A phenylalanine sits between a proline and an alanine in a long loop of a GNAT superfamily N-acetyltransferase from Burkholderiales, offering a broad, nonpolar ring to a potential partner. This enzyme, or possibly one domain of it, is the target for an 86-residue minibinder. All the structures and binding outcomes described here come from computer prediction, not from experiment.

Target sequence: MQALHITPLGQRLDLLPLLQSWFEAEWPGHYGPDGRGDAAADLRAYAREGALPLGLVALRDGHPCGFAAIKTEPFASHPTLGPWAGAAVVPAALRRQGIGRALLLGLEAQARSLRLPRLFCATATSASLLERCGWQRIDSNASMAIFVKVIGPAS

Starting binder: MARRVEYGHRRNPETGRWDVYFRDGDEEVLISLEDLERLRRQGLSNLDAALEYLRRENPALYERAVRALREEPPAIYRGPDFARFD

This is the structural model for those sequences.
Amino acid sequence: MQALHITPLGQRLDLLPLLQSWFEAEWPGHYGPDGRGDAAADLRAYAREGALPLGLVALRDGHPCGFAAIKTEPFASHPTLGPWAGAAVVPAALRRQGIGRALLLGLEAQARSLRLPRLFCATATSASLLERCGWQRIDSNASMAIFVKVIGPAS
Amino acid sequence: MARRVEYGHRRNPETGRWDVYFRDGDEEVLISLEDLERLRRQGLSNLDAALEYLRRENPALYERAVRALREEPPAIYRGPDFARFD
Repeated sequence: MQALHITPLGQRLDLLPLLQSWFEAEWPGHYGPDGRGDAAADLRAYAREGALPLGLVALRDGHPCGFAAIKTEPFASHPTLGPWAGAAVVPAALRRQGIGRALLLGLEAQARSLRLPRLFCATATSASLLERCGWQRIDSNASMAIFVKVIGPAS
Repeated sequence: MARRVEYGHRRNPETGRWDVYFRDGDEEVLISLEDLERLRRQGLSNLDAALEYLRRENPALYERAVRALREEPPAIYRGPDFARFD
């Protein structure tokens, strides 16, 4: 089995149509025809390198298997926190194979390179993974848990 | 109509780091994430920690922010789970 490779979306713009289909399938209420979101526009914004917002693609044996981003949009219940790890999707058939952990580690490395002191994450589904990756729970709302990871300076 | 105090976060172009802000027109207070975390370690909620910082730095803006928040509290998040890592 080949190891996972994490690469900035900006180096793989050929994947934009595939990732758009993942976003629309994962969040149809937001990115679907009646939603207020624009998956193509958001993914184009994530295609930066060296600046936020920034997206990472996970590849296994050269095939895309996951995506996540560091987002600059405020989170409504916690408007004073940020930036946020999110826009995270691993296709359902590929979940629980270490892809999410690889994406989180990649986002942390990007945050360190950008000299961000912390990342935040709001999740309904991945709290146990975040705890195992050393993220600290700092709050909850009705259906979500909020986590922080201190990034610290590069050594 | 009464103006609202705006708040959120943005990248500081001079330091490259992210700050939290409160703003009313031209009047703005910036809060580093490090300062906010220190206040949170004292047992304050996220919003209370940011307001405590604001109260110390700019009492007049603090009073307007408190009034604005009483009139329109921050929404409880009800949107999708955008962080599905596994």

Each variant carries one or more replacements in the binder and is compared with the incumbent, the best design so far. The first incumbent is the starting binder, which the model cannot place on the target with confidence.

The first variant, p.Asn46Tyr + p.Tyr77Trp + p.Phe85Gln, ranks worse. It enlarges two helical side chains and swaps a loop's aromatic ring for a polar amide. Neither design docks reliably, so there are no contacts to explain the difference.

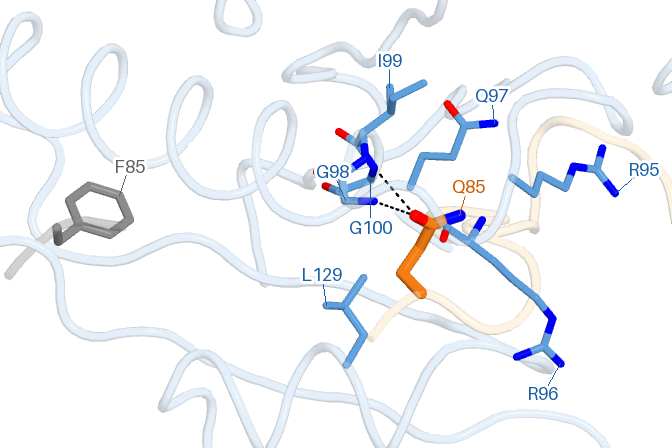
The binder's p.Phe85Gln near target Arg95, Gly100 and Leu129, with the old side chain in gray, the new one in orange and target residues in blue. In every panel, a dashed line is a polar contact in that particular model; the text follows the consensus of the predictions, so the two can differ.

With p.Tyr7Met + p.Pro74Glu + p.Tyr77Phe, the predicted effect is strongly positive, and this variant becomes the incumbent. A definite pose emerges. Met7, on the binder's first strand, rests against target Ala76 and Ser77, while Phe77, on its fourth helix, meets target Phe75, Ala76 and Met144. The binder's Glu74 only grazes target Ala124. Methionine and phenylalanine plausibly suit this largely nonpolar surface better than hydroxyl-bearing tyrosines, though no one replacement can take the credit.

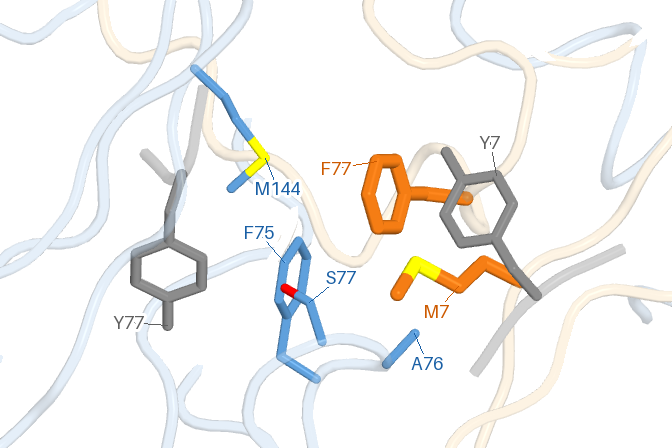
Binder replacements p.Tyr77Phe and p.Tyr7Met beside target Phe75, Ala76, Ser77 and Met144.

On the second strand, p.Arg23Tyr leaves the ranking essentially unchanged. The arginine has no stable partner, whereas the tyrosine lies against target Gly35 and Arg36. Meanwhile, the binder's Glu6 trades its salt bridge with Arg36 for a hydrogen bond to target His30, and its Arg10 comes close to the like-charged Arg36. Gains and losses may cancel, and the incumbent stays.

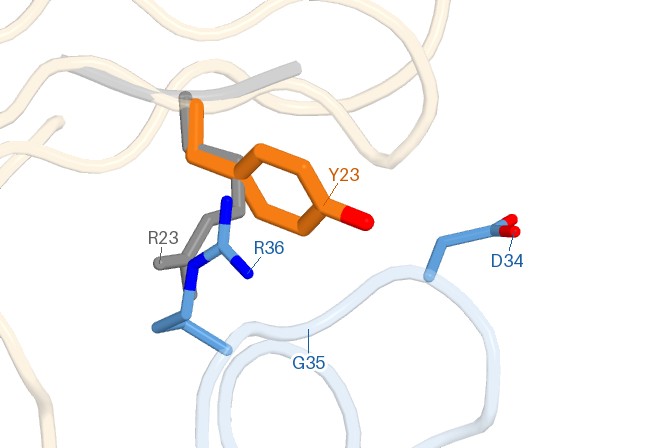
The binder's p.Arg23Tyr next to target Asp34, Gly35 and Arg36.

The replacement p.Phe82Ala is predicted to destabilize the complex severely. Phe82, in the binder's C-terminal loop, nestles among target Phe75, Ala122, Thr123 and Met144, a patch that alanine can scarcely reach. A salt bridge from binder Arg40 to target Asp139 also disappears. In this incumbent, the ring appears to be an important support.

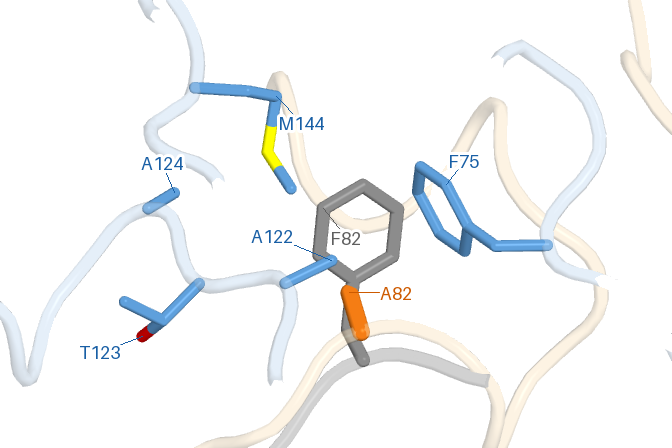
The binder's p.Phe82Ala among target Phe75, Ala122, Thr123 and Met144.

Next, p.His9Phe gives a far poorer predicted binder. His9, on the first strand, touches target Pro74 and Pro79 and forms a hydrogen bond to the Pro74 backbone. With phenylalanine, the whole pose becomes uncertain. The larger ring cannot make that bond and may fit badly between the prolines.

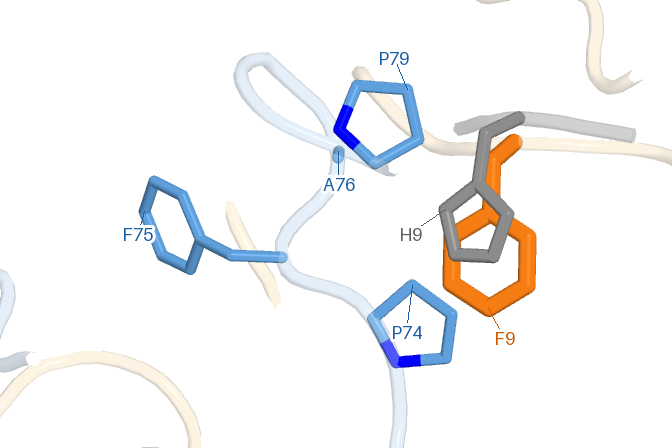
The binder's p.His9Phe beside target Pro74, Phe75, Ala76 and Pro79.

The combination p.His9Val + p.Arg23Tyr + p.Ile76Phe ranks better and takes over as incumbent. Val9 also gives up the hydrogen bond, but settles against target Pro74 and Ala76, suggesting that fit matters more here than the bond. Tyr23 again leans on target Arg36, and the binder's Phe76 makes no lasting contact. Since Tyr23 alone was neutral, the gain probably involves one or both of the other replacements.

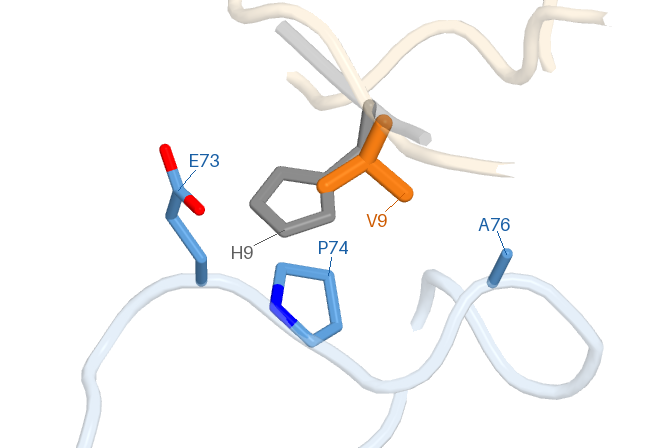
The binder's p.His9Val near target Glu73, Pro74 and Ala76.

For p.Leu47Met + p.Asp81Glu + p.Phe82Ser, the predicted effect is negative. Binder position 47, on the second helix, hardly reaches the target either way, and Glu81 preserves the aspartate's salt bridge to target Lys71. Ser82 retains target Met144 but loses Phe75, Thr123 and Ala124. A polar hydroxyl may be unwelcome in that patch, although its effect is not isolated.

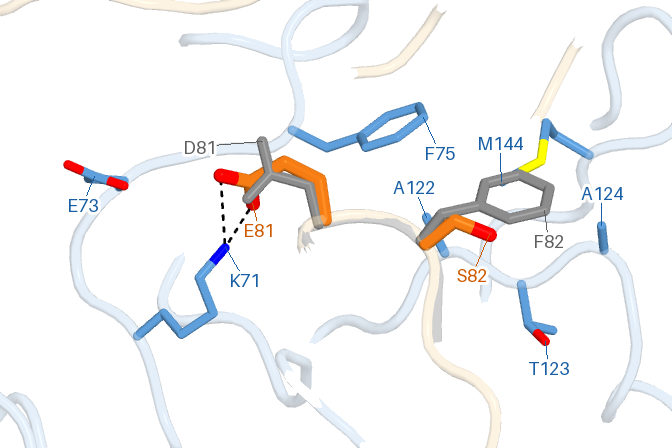
Binder replacements p.Phe82Ser and p.Asp81Glu with target Lys71, Glu73, Phe75 and Met144.

Pairing p.Tyr23Arg + p.Pro73Leu is predicted to impair binding sharply. In the incumbent, Tyr23 contacts target Arg36, and Pro73, on the fourth helix, contacts target Ser143. The variant has no dependable pose. Arginine and tyrosine ranked alike at position 23 earlier, which casts suspicion on losing the rigid proline, though the background has since changed.

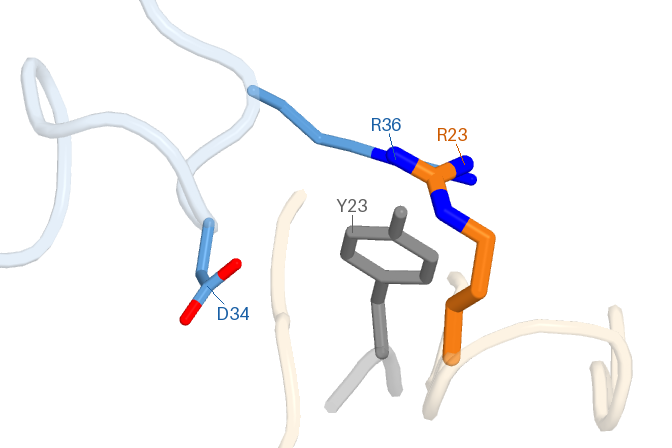
The binder's p.Tyr23Arg near target Asp34 and Arg36.

The single replacement p.Gly79Met ranks much worse. This loop residue keeps its backbone hydrogen bond to target Trp27, and the new side chain even adds contact with that tryptophan. Elsewhere, however, binder Val20 and Leu36 leave target Pro79, and binder Leu33 leaves target Thr80. Glycine may allow a loop shape or a close approach that methionine prevents.

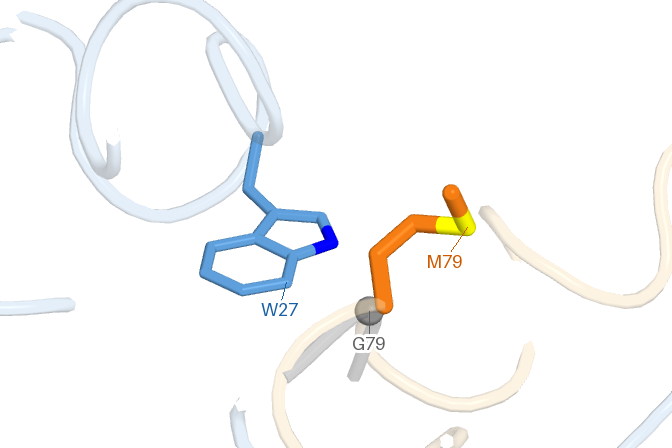
The binder's p.Gly79Met beside target Trp27.

A poorer predicted binder results from p.Leu36Tyr + p.Asp81Gly. On the first helix, Tyr36 maintains the leucine's contact with target Pro79 and adds a hydrogen bond to the backbone of target Ser77. Gly81, however, forfeits the salt bridge to target Lys71 and most of the contact with Phe75. Those losses, perhaps with a floppier loop, could outweigh the new bond.

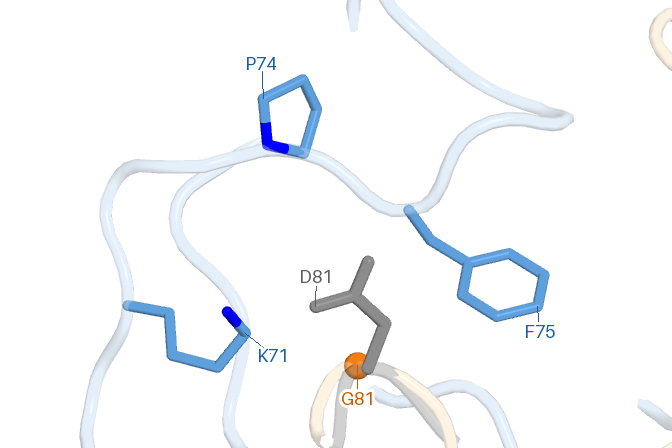
The binder's p.Asp81Gly near target Lys71, Pro74 and Phe75.

The variant p.Arg10Tyr + p.Tyr23Asn + p.Glu28Lys is predicted to destabilize the complex substantially. All three strand positions face target Arg36. Tyr10 removes a nearby positive charge but finds no partner, Asn23 only brushes the arginine, and Lys28 abolishes the glutamate's salt bridge to it. The binder seems to have given up much of its hold on Arg36.

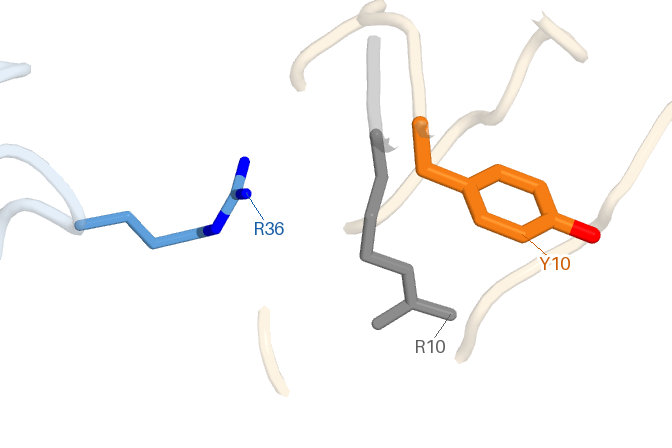
The binder's p.Arg10Tyr near target Arg36.

With p.Arg10Lys + p.Tyr23Ile + p.Phe77Val, the design ranks far worse. Lys10 makes no steady contact, Ile23 still touches target Arg36, and Val77 still touches target Phe75. Yet binder Tyr21 and Glu28 both lose Arg36, including the salt bridge. That disruption may matter, as may the smaller surface valine offers in place of a ring.

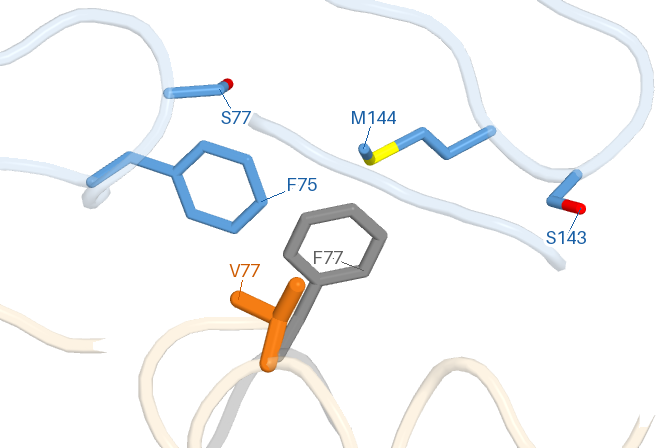
The binder's p.Phe77Val with target Phe75, Ser77, Ser143 and Met144.

On the first strand, p.Glu6Tyr has a negative predicted effect. The glutamate's hydrogen bond to target His30 gives way to glancing contacts with Gly29, Asp34, Gly35 and Arg36. A bulky ring apparently gains too little here to repay the lost polar interaction.

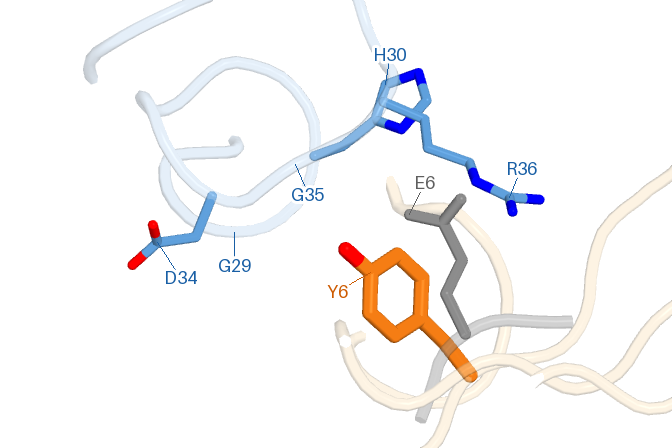
The binder's p.Glu6Tyr near target Gly29, His30, Asp34 and Arg36.

The set p.Met7Val + p.Trp18His + p.Leu47Tyr is predicted to impair binding greatly. Val7 no longer reaches target Ala76. His18, on the second strand, still meets target Glu73 and Pro74, but with a smaller ring. Tyr47 gains target Met144, while other binder residues let go of target Pro79, Thr80 and Ser143. Thinner coverage of the long target loop is a plausible cause.

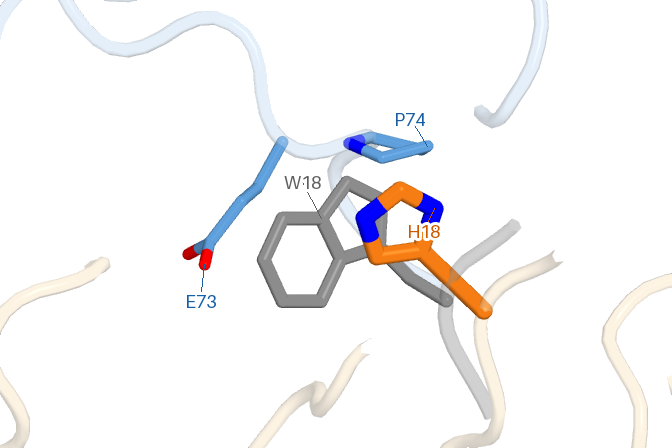
The binder's p.Trp18His beside target Glu73 and Pro74.

On its own, p.Asn46Tyr is predicted to improve binding, making it the new incumbent. The asparagine, on the second helix, forms a hydrogen bond to the backbone of target Ser77. Tyrosine instead lies against target Pro79, which binder Leu36 now releases. Aromatic rings often pair well with proline, which may explain the gain. This replacement was also in the first variant, so a group's poor ranking need not condemn each member.

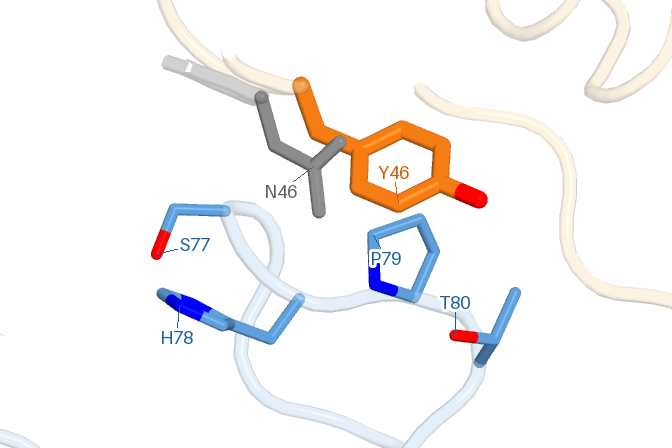
The binder's p.Asn46Tyr along target Ser77, His78, Pro79 and Thr80.

The loop replacements p.Pro80Leu + p.Phe82Asn + p.Ala83Glu rank worse, and the pose shifts. Binder Pro80 had sat against target Trp27, His30 and Tyr31, with a backbone hydrogen bond to Ala87. Leu80 moves into the patch formerly held by Phe82, leaving Asn82 to skim target Glu26 and Trp27. The backbone at position 83 switches its hydrogen bonds from target Ala122 and Thr123 to Thr125 and Ser126. The loop seems to have slipped out of its preferred alignment.

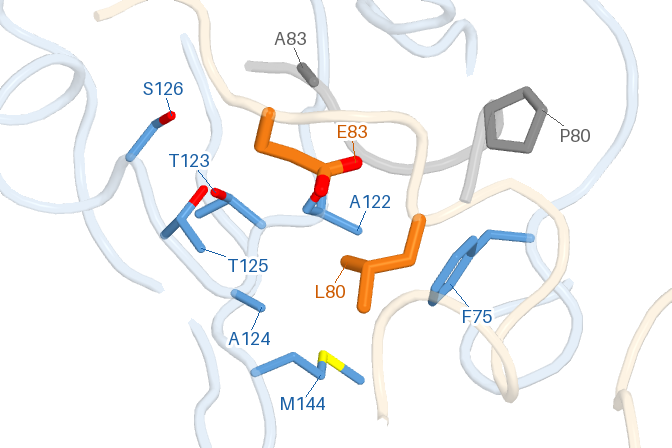
Binder replacements p.Pro80Leu and p.Ala83Glu with target Phe75, Ala122, Thr125, Ser126 and Met144.

Together, p.Asp48Glu + p.Phe82Ala yield a better predicted binder, which becomes the incumbent. Neither acid at binder position 48 holds a steady contact. Ala82 keeps only target Met144, while binder Phe85 gains target Ala68. The same alanine ranked far worse earlier, and the contacts do not fully explain the reversal. The intervening replacements, or Glu48, may have made the ring dispensable.

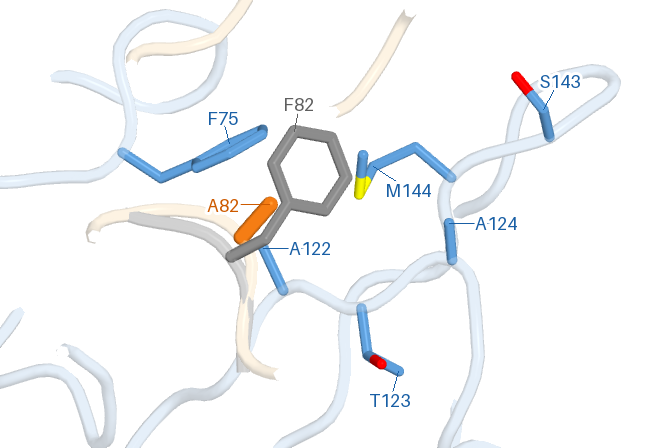
The binder's p.Phe82Ala near target Phe75, Thr123, Ala124 and Met144.

With p.Glu6Gln, the predicted effect is neutral, and the incumbent remains. Glutamine exchanges the hydrogen bond to target His30 for one to the backbone of target Gly29. Alongside the tyrosine result, this suggests that position 6 benefits from hydrogen bonding without requiring a charge.

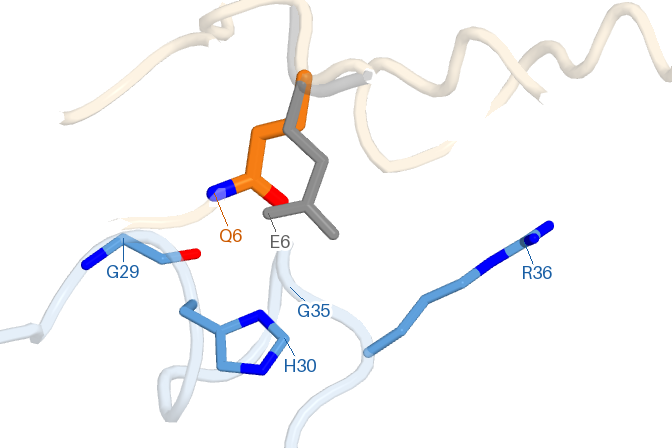
The binder's p.Glu6Gln near target Gly29, His30 and Arg36.

The best design overall therefore carries p.Tyr7Met + p.His9Val + p.Arg23Tyr + p.Asn46Tyr + p.Asp48Glu + p.Pro74Glu + p.Ile76Phe + p.Tyr77Phe + p.Phe82Ala. It ranks far better than the start and has a confidently predicted interface.

Final binder: MARRVEMGVRRNPETGRWDVYFYDGDEEVLISLEDLERLRRQGLSYLEAALEYLRRENPALYERAVRALREEPEAFFRGPDAARFD

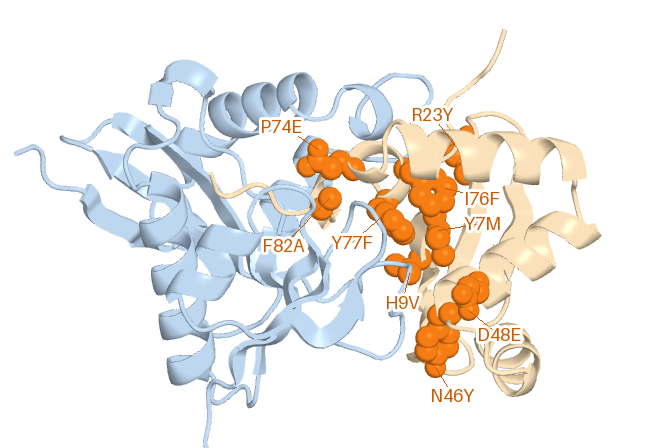
The whole final complex, with the target in pale blue, the binder in pale orange and side chains that differ from the start as orange spheres.

The predictions favor a binder that covers the target loop from Glu73 to Thr80 with well-fitting nonpolar and aromatic side chains. Binder Met7, Val9 and Trp18 cover the stretch around Pro74 and Ala76, Phe77 meets Phe75 and Met144, and Val20, Leu33 and Tyr46 gather at Pro79. They also favor acidic partners for the target's positive charges, with binder Glu28 at Arg36 and Asp81 at Lys71, and a flexible hydrogen-bonding side chain at position 6.

In the binder's C-terminal loop, the favored arrangement keeps Gly79 and Pro80 against target Trp27, and the Ala83 backbone bonded to target Ala122 and Thr123. Binder Phe85 sits among target Ala68, Leu104 and Leu107, although its contribution is never tested alone. Position 82 is best kept nonpolar, with its preferred size depending on the rest of the design.

The clearest things to avoid are phenylalanine at binder position 9, tyrosine at 6 and a bulky side chain at 79. Combinations that remove Pro73 or Pro80, or break the salt bridges to Arg36 or Lys71, are also disfavored, even when they add contacts elsewhere.